Side-chain replacements in a nanobody designed against a gene transfer agent protein

The target was a protein, or possibly one domain of a protein, from a gene transfer agent of the Rhodobacterales, a phage-like particle that carries DNA between bacteria.

Target sequence: MSASAALQIALIAHLKADPAVSGHLGERIFDNAPVGASYPYLTLGPAQEIDDSADCVDGSECFQQIDIWTQEGGSQLSAKTICGAVRQSIRYSDLELADPYALVLVDVTSWSVIGDPDEKVAHGIVTVRALVDGL

The site comprised strand segments and neighboring loops, with exposed hydrophobic side chains flanked by charged ones, many of them acidic. The binder was a 113-residue nanobody, numbered here sequentially rather than by an antibody scheme. All structures and effects on binding described below were computed, not measured.

Starting design: DVQLVESGGGLVQPGGSLRLSCAASESIAGIVFIAWYRQGPGEQRELVAVITSSGTPIYADSVKGRFTISRDNAKNMVYLLMSNLRPEDTAVYYCNRRRRPPWGQGTQVTVSS

In the starting model, binder Phe33 and Val50 covered target Val104 and Leu131, and binder Tyr37 hydrogen-bonded to the backbone of target Val104. Four consecutive arginines, 97 to 100, in the third binding loop (CDR3) lay along target residues that included Asp94, Ala102 and Asp133. Binder Asp61 formed salt bridges with target Arg87 and Arg91. Each variant was made from, and compared with, the incumbent, the best design at that point. All replacements were in the binder.

The first variant combined Gly30→Leu in CDR1 with Arg100→His. Gly30 had only grazed target Val57, while Arg100 rested against target Ala102. Predicted affinity was lower. The variant could not be placed on the target with confidence, so its contacts were unknown. Histidine is shorter than arginine and mostly uncharged, which may be a disadvantage on an acidic surface, but the added bulk at position 30 could equally have been responsible.

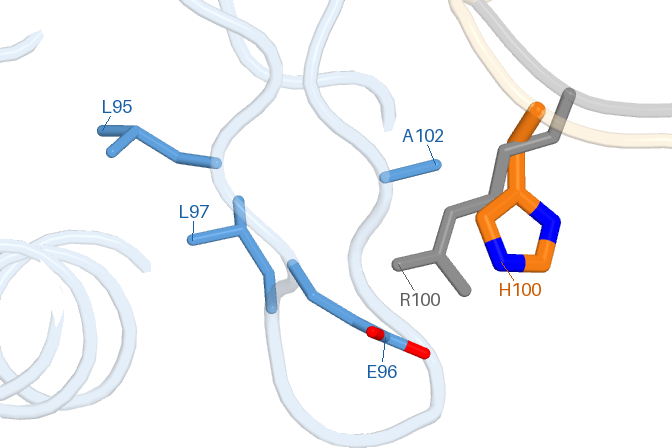
Arg100→His near target Leu95, Glu96, Leu97 and Ala102, with the old side chain in gray, the new one in orange and target residues in blue. In every panel, a dashed line is a polar contact in that particular model; the description keeps to bonds found in a majority of the models.

Gly30→Ser, Val32→Tyr and Phe33→Tyr were introduced together in CDR1. Val32 had packed against target Ser53 and Gly59, and Phe33 against target Gly59, Ser60, Val104, Leu131 and Val132. This variant had much lower predicted affinity and no reliable binding orientation. A tyrosine ring may have been too large for position 32, and a hydroxyl at position 33 may have been costly to bury among hydrophobic residues.

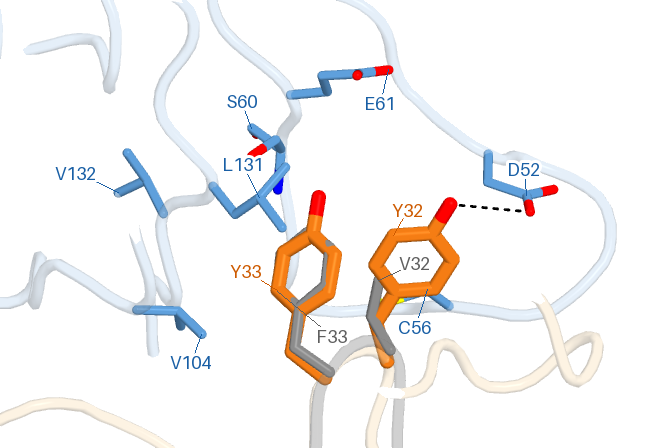
Phe33→Tyr and Val32→Tyr, with target Asp52, Ser60, Val104, Leu131 and Val132.

The next variant carried Val50→Ser in CDR2, Arg97→Ser and Arg99→Lys. Val50 had touched target Val104, Leu105 and Leu131, and Arg97 had paired with target Asp133. Arg99 had formed a salt bridge with target Asp94 and hydrogen bonds to the backbones of target Tyr92 and Leu103. Predicted affinity fell sharply, and the complex was poorly defined. The serines presumably gave up both hydrophobic packing and a charge pair, while lysine kept the charge of arginine without its broad hydrogen-bonding group.

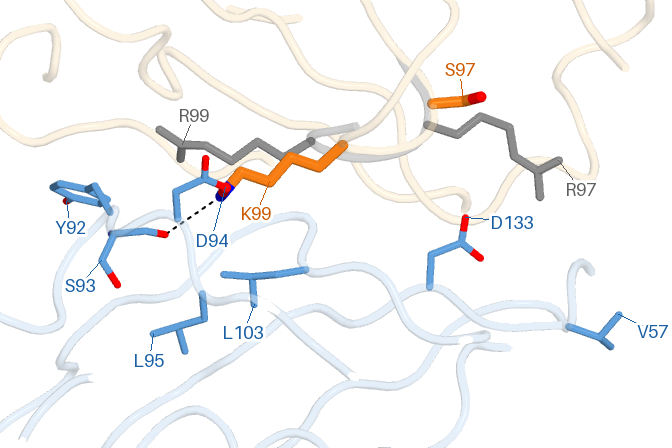
Arg99→Lys and Arg97→Ser, with target Tyr92, Asp94, Leu103 and Asp133.

Val50→Arg was then combined with Ser53→His and Arg98→Phe. Val50 sat on the target's hydrophobic patch, binder Ser53 brushed target Asp52, and Arg98 packed against target Ala102 while forming a salt bridge with Asp133. The result was a far lower predicted affinity, without a dependable model of the complex. The chemistry was plausibly mismatched twice, with a charge directed at hydrophobic residues and a nonpolar ring at a carboxylate.

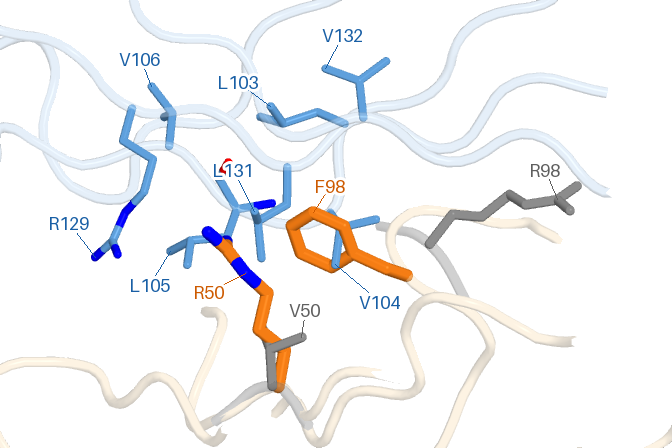
Arg98→Phe and Val50→Arg, overlaid on the incumbent's pose, with target Val104, Leu105, Arg129 and Leu131.

Another variant paired Gly30→Pro, at the margin near target Val57, with Val50→Phe, over target Val104, Leu105 and Leu131. Predicted affinity was much lower, and the position of the binder was uncertain. Phenylalanine preserved hydrophobicity but may have exceeded the available space. Alternatively, proline could have excluded a loop conformation open to glycine.

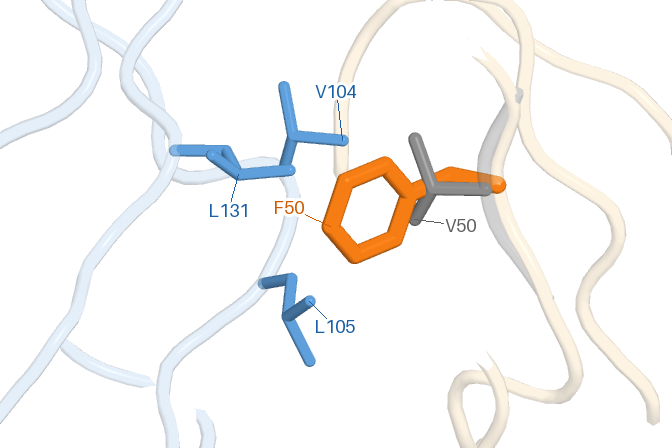
Val50→Phe, overlaid on the incumbent's pose, with target Val104, Leu105 and Leu131.

Arg98→Trp and Arg100→Asn altered CDR3 alone. Both arginines had contacted target Ala102, and Arg98 had also paired with target Asp133. A large drop in predicted affinity followed, with no trustworthy contacts to inspect. The loop had lost two positive charges, and the bulky tryptophan may have been a poor neighbor for the target aspartate.

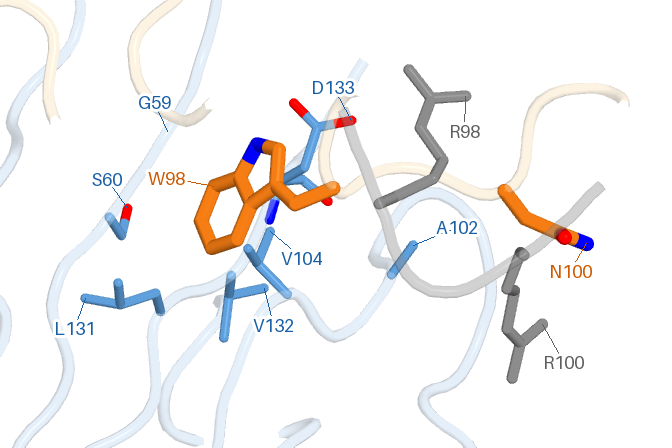
Arg98→Trp and Arg100→Asn, overlaid on the incumbent's pose, with target Ala102, Val104, Leu131 and Asp133.

Phe33→Asn, Val50→Leu and Arg100→Glu changed two residues that covered target Val104 and Leu131 and one that lay against target Ala102. Predicted affinity was far below that of the incumbent, and no binding mode emerged clearly. Asparagine probably could not replace the packing of an aromatic ring, and glutamate brought negative charge toward an already acidic region.

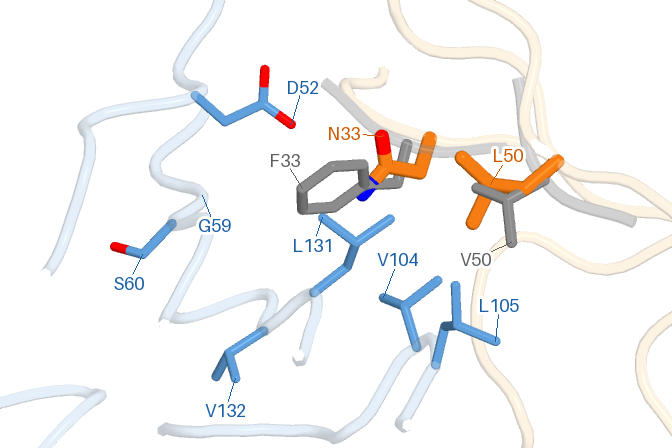
Phe33→Asn and Val50→Leu, with target Gly59, Ser60, Val104, Leu105 and Leu131.

Val32→Ile and Val50→Ile each added a single carbon. The first valine had contacted target Ser53 and Gly59, and the second target Val104, Leu105 and Leu131. Predicted affinity was much lower, and the model gave no firm placement. So large an effect from such conservative replacements suggested that at least one of the two positions had little spare room.

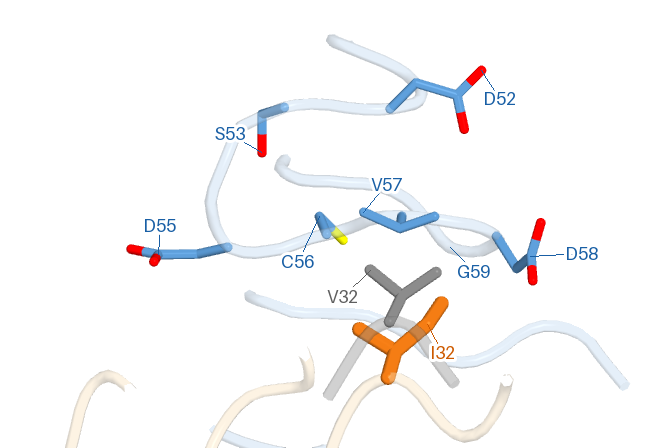
Val32→Ile, with target Asp52, Ser53, Val57, Asp58 and Gly59.

A further variant contained Phe33→Arg, Tyr59→Phe and Arg99→Lys. Phe33 had spanned target Gly59, Ser60 and the hydrophobic patch, Tyr59 had made marginal contact with target Tyr92, and Arg99 had paired with target Asp94. Here predicted affinity dropped steeply, and the interface remained unresolved. Burying a charge at position 33 was a likely cause, although lysine at position 99 may have contributed.

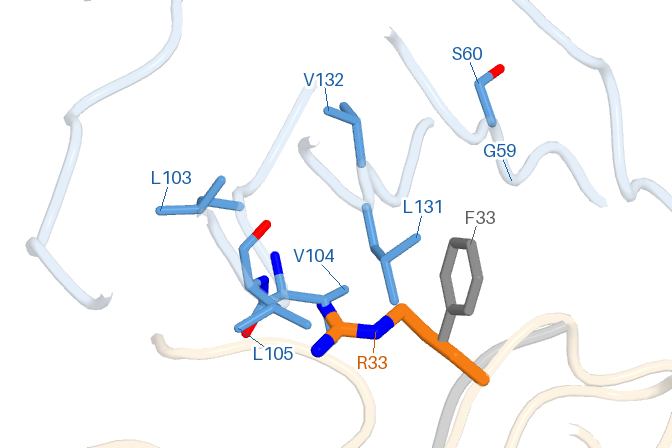
Phe33→Arg, overlaid on the incumbent's pose, with target Gly59, Ser60, Val104, Leu131 and Val132.

Gly30→Arg, Val32→Pro and Phe33→Asp replaced the CDR1 residues that contacted target Ser53, Val57, Gly59 and the hydrophobic patch. The variant showed far lower predicted affinity and could not be positioned reliably. Aspartate is poorly suited to covering valine and leucine, and proline may have distorted the loop. The starting design remained the incumbent.

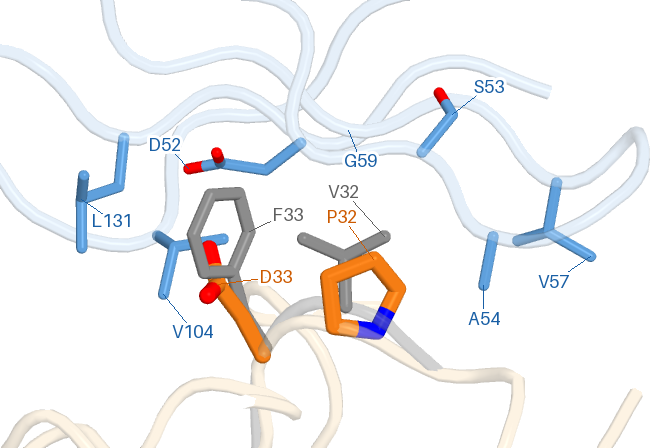
Phe33→Asp and Val32→Pro, overlaid on the incumbent's pose, with target Ser53, Gly59, Val104 and Leu131.

Val32→Ser was tested with Gly55→Leu and Ile58→Tyr, both in CDR2. Val32 had packed against target Ser53 and Gly59, Gly55 had no persistent contact, and Ile58 had touched target Leu131. Predicted affinity was higher, and this variant became the incumbent with all three replacements. Ser32 stayed against target Gly59 and hydrogen-bonded to its backbone. Tyr58 kept the contact with target Leu131, packed against Arg129 and hydrogen-bonded to Glu61, while Leu55 remained clear of the target. Elsewhere, binder Ser53 gained a hydrogen bond to target Asp52, and binder Arg100 gained one to the backbone of target Tyr101. The improvement probably came from adding polar bonds around the hydrophobic center while preserving its packing, although no replacement could be credited individually.

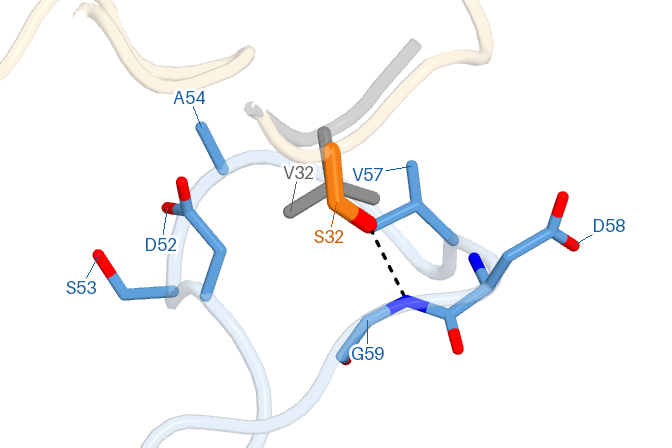
Val32→Ser, with target Asp52, Ser53, Val57, Asp58 and Gly59.

The new incumbent received Ile34→Met, Ser54→Gly and Arg98→Asn. Ile34 had no stable target contact, Ser54 lightly touched target Asp52, and Arg98 packed against target Ala102 and Asp133, forming a salt bridge with the latter. Predicted affinity was much lower. Asn98 packed against target Val104 and Asp133 without a polar bond, and binder Arg100 took up a salt bridge with that aspartate. Binder Phe33 lost contact with target Ser60 and Val132, and binder Tyr37 lost its hydrogen bond to target Val104. These losses suggested that the center of the interface had shifted, possibly because methionine disturbed the neighboring Phe33.

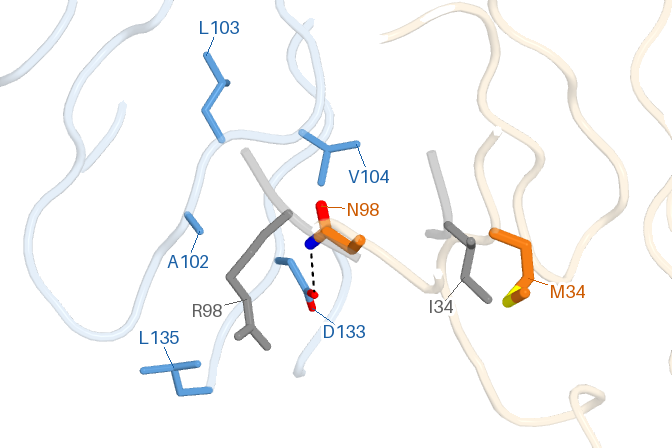
Arg98→Asn and Ile34→Met, with target Ala102, Leu103, Val104 and Asp133.

Ser32→Val, a return to the starting residue, was paired with Pro57→Ala. Ser32 had hydrogen-bonded to the backbone of target Gly59, and Pro57 had no lasting contact. This pair gave lower predicted affinity. Val32 packed against target Val57, Asp58 and Gly59 but lacked the hydrogen bond, and Ala57 did not engage the target. Also lost were the bond from binder Ser53 to target Asp52 and the packing of binder Asp61 and Arg98 against target Tyr92 and Asp133, respectively. A hydroxyl therefore appeared more useful at position 32 than nonpolar contact, though an indirect effect of Ala57 was not excluded.

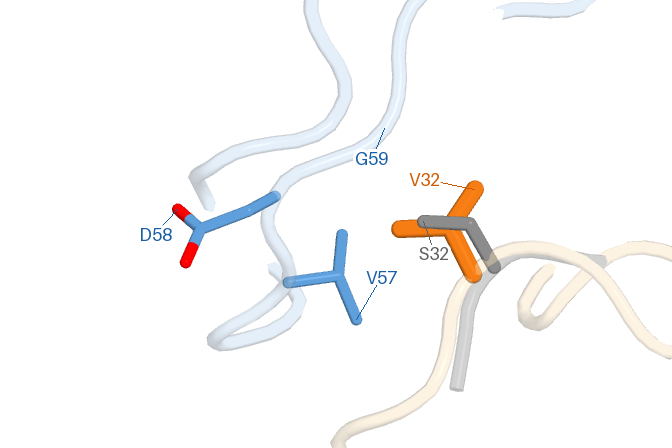
Ser32→Val, with target Val57, Asp58 and Gly59.

Ser32→Met was combined with Ala35→Phe. The serine had bonded to target Gly59, and the alanine had only just reached target Val104. Predicted affinity decreased greatly, and no convincing complex was obtained. Both replacements added bulk where the two proteins approached closely, so crowding was a plausible explanation, together with the loss of the serine hydroxyl.

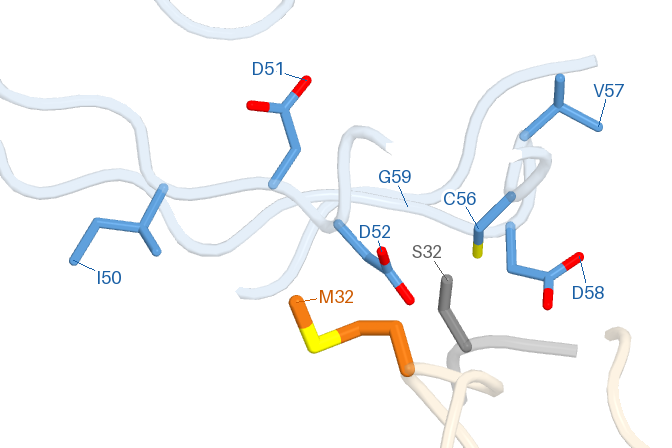
Ser32→Met, with target Asp52, Cys56, Val57, Asp58 and Gly59.

Pro57→Thr was introduced with Arg98→Asn. Pro57 lay away from the target, whereas Arg98 contacted target Ala102 and formed a salt bridge with Asp133. Predicted affinity was higher, and both replacements were carried forward. Asn98 hydrogen-bonded to target Asp133 and packed against it, Ala102 and Val104, while Thr57 made no consistent contact. Binder Arg99 gained packing against target Leu103 and Val104 but lost its bond to the backbone of Tyr92, and binder Asp61 no longer packed against that tyrosine. The shorter asparagine may have let CDR3 settle closer to the target strand. Because Asn98 had also appeared in a much poorer variant, where it lacked the hydrogen bond, its value seemed to depend on the accompanying replacements.

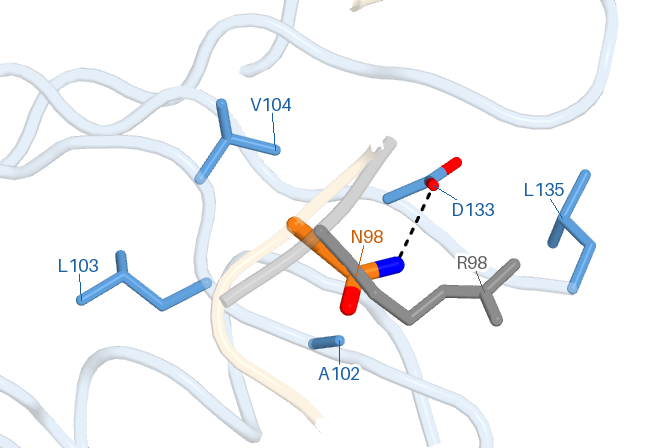
Arg98→Asn, with target Ala102, Leu103, Val104 and Asp133.

This last incumbent was the best design overall, carrying Val32→Ser, Gly55→Leu, Pro57→Thr, Ile58→Tyr and Arg98→Asn. Its predicted affinity was far higher than that of the starting design, and its interface was modelled with moderate confidence.

Final design: DVQLVESGGGLVQPGGSLRLSCAASESIAGISFIAWYRQGPGEQRELVAVITSSLTTYYADSVKGRFTISRDNAKNMVYLLMSNLRPEDTAVYYCNRNRRPPWGQGTQVTVSS

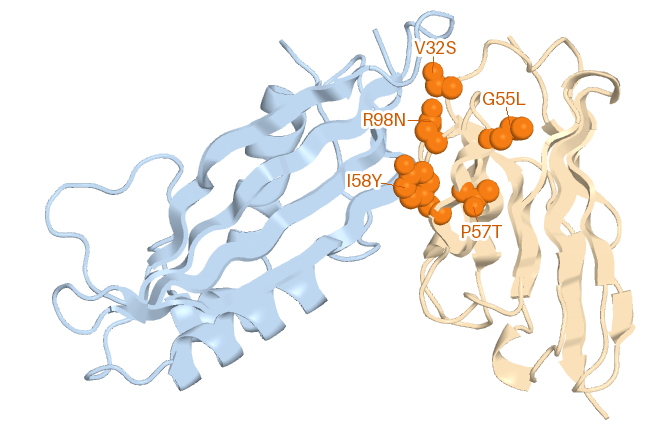
The final complex, with the target in pale blue, the binder in pale orange and side chains that differ from the start as orange spheres.

Overall, the predictions favored a closely fitted hydrophobic center surrounded by polar bonds. Binder Phe33 and Val50 covered the patch around target Val104, Leu105 and Leu131, supported by Leu47 and the backbone hydrogen bond from Tyr37. Every variant that replaced Phe33 or Val50 had much lower predicted affinity, although each carried other changes. At the rim, the predictions favored a small hydroxyl side chain at binder position 32, facing target Asp58 and Gly59, and a tyrosine at binder position 58 that reached target Glu61.

In CDR3, they favored arginines at 97, 99 and 100, which in the final model paired with target Asp58 and Asp133, Asp94, and Asp99, respectively. A polar residue at binder position 98 bonded to target Asp133, and binder Asp61 complemented target Arg91. Binder positions 55 and 57 showed no direct role. The predictions disfavored polar or charged groups over the hydrophobic patch, added bulk at binder positions 32, 35 and 50, aromatic rings at 98, and loss of the three retained arginines.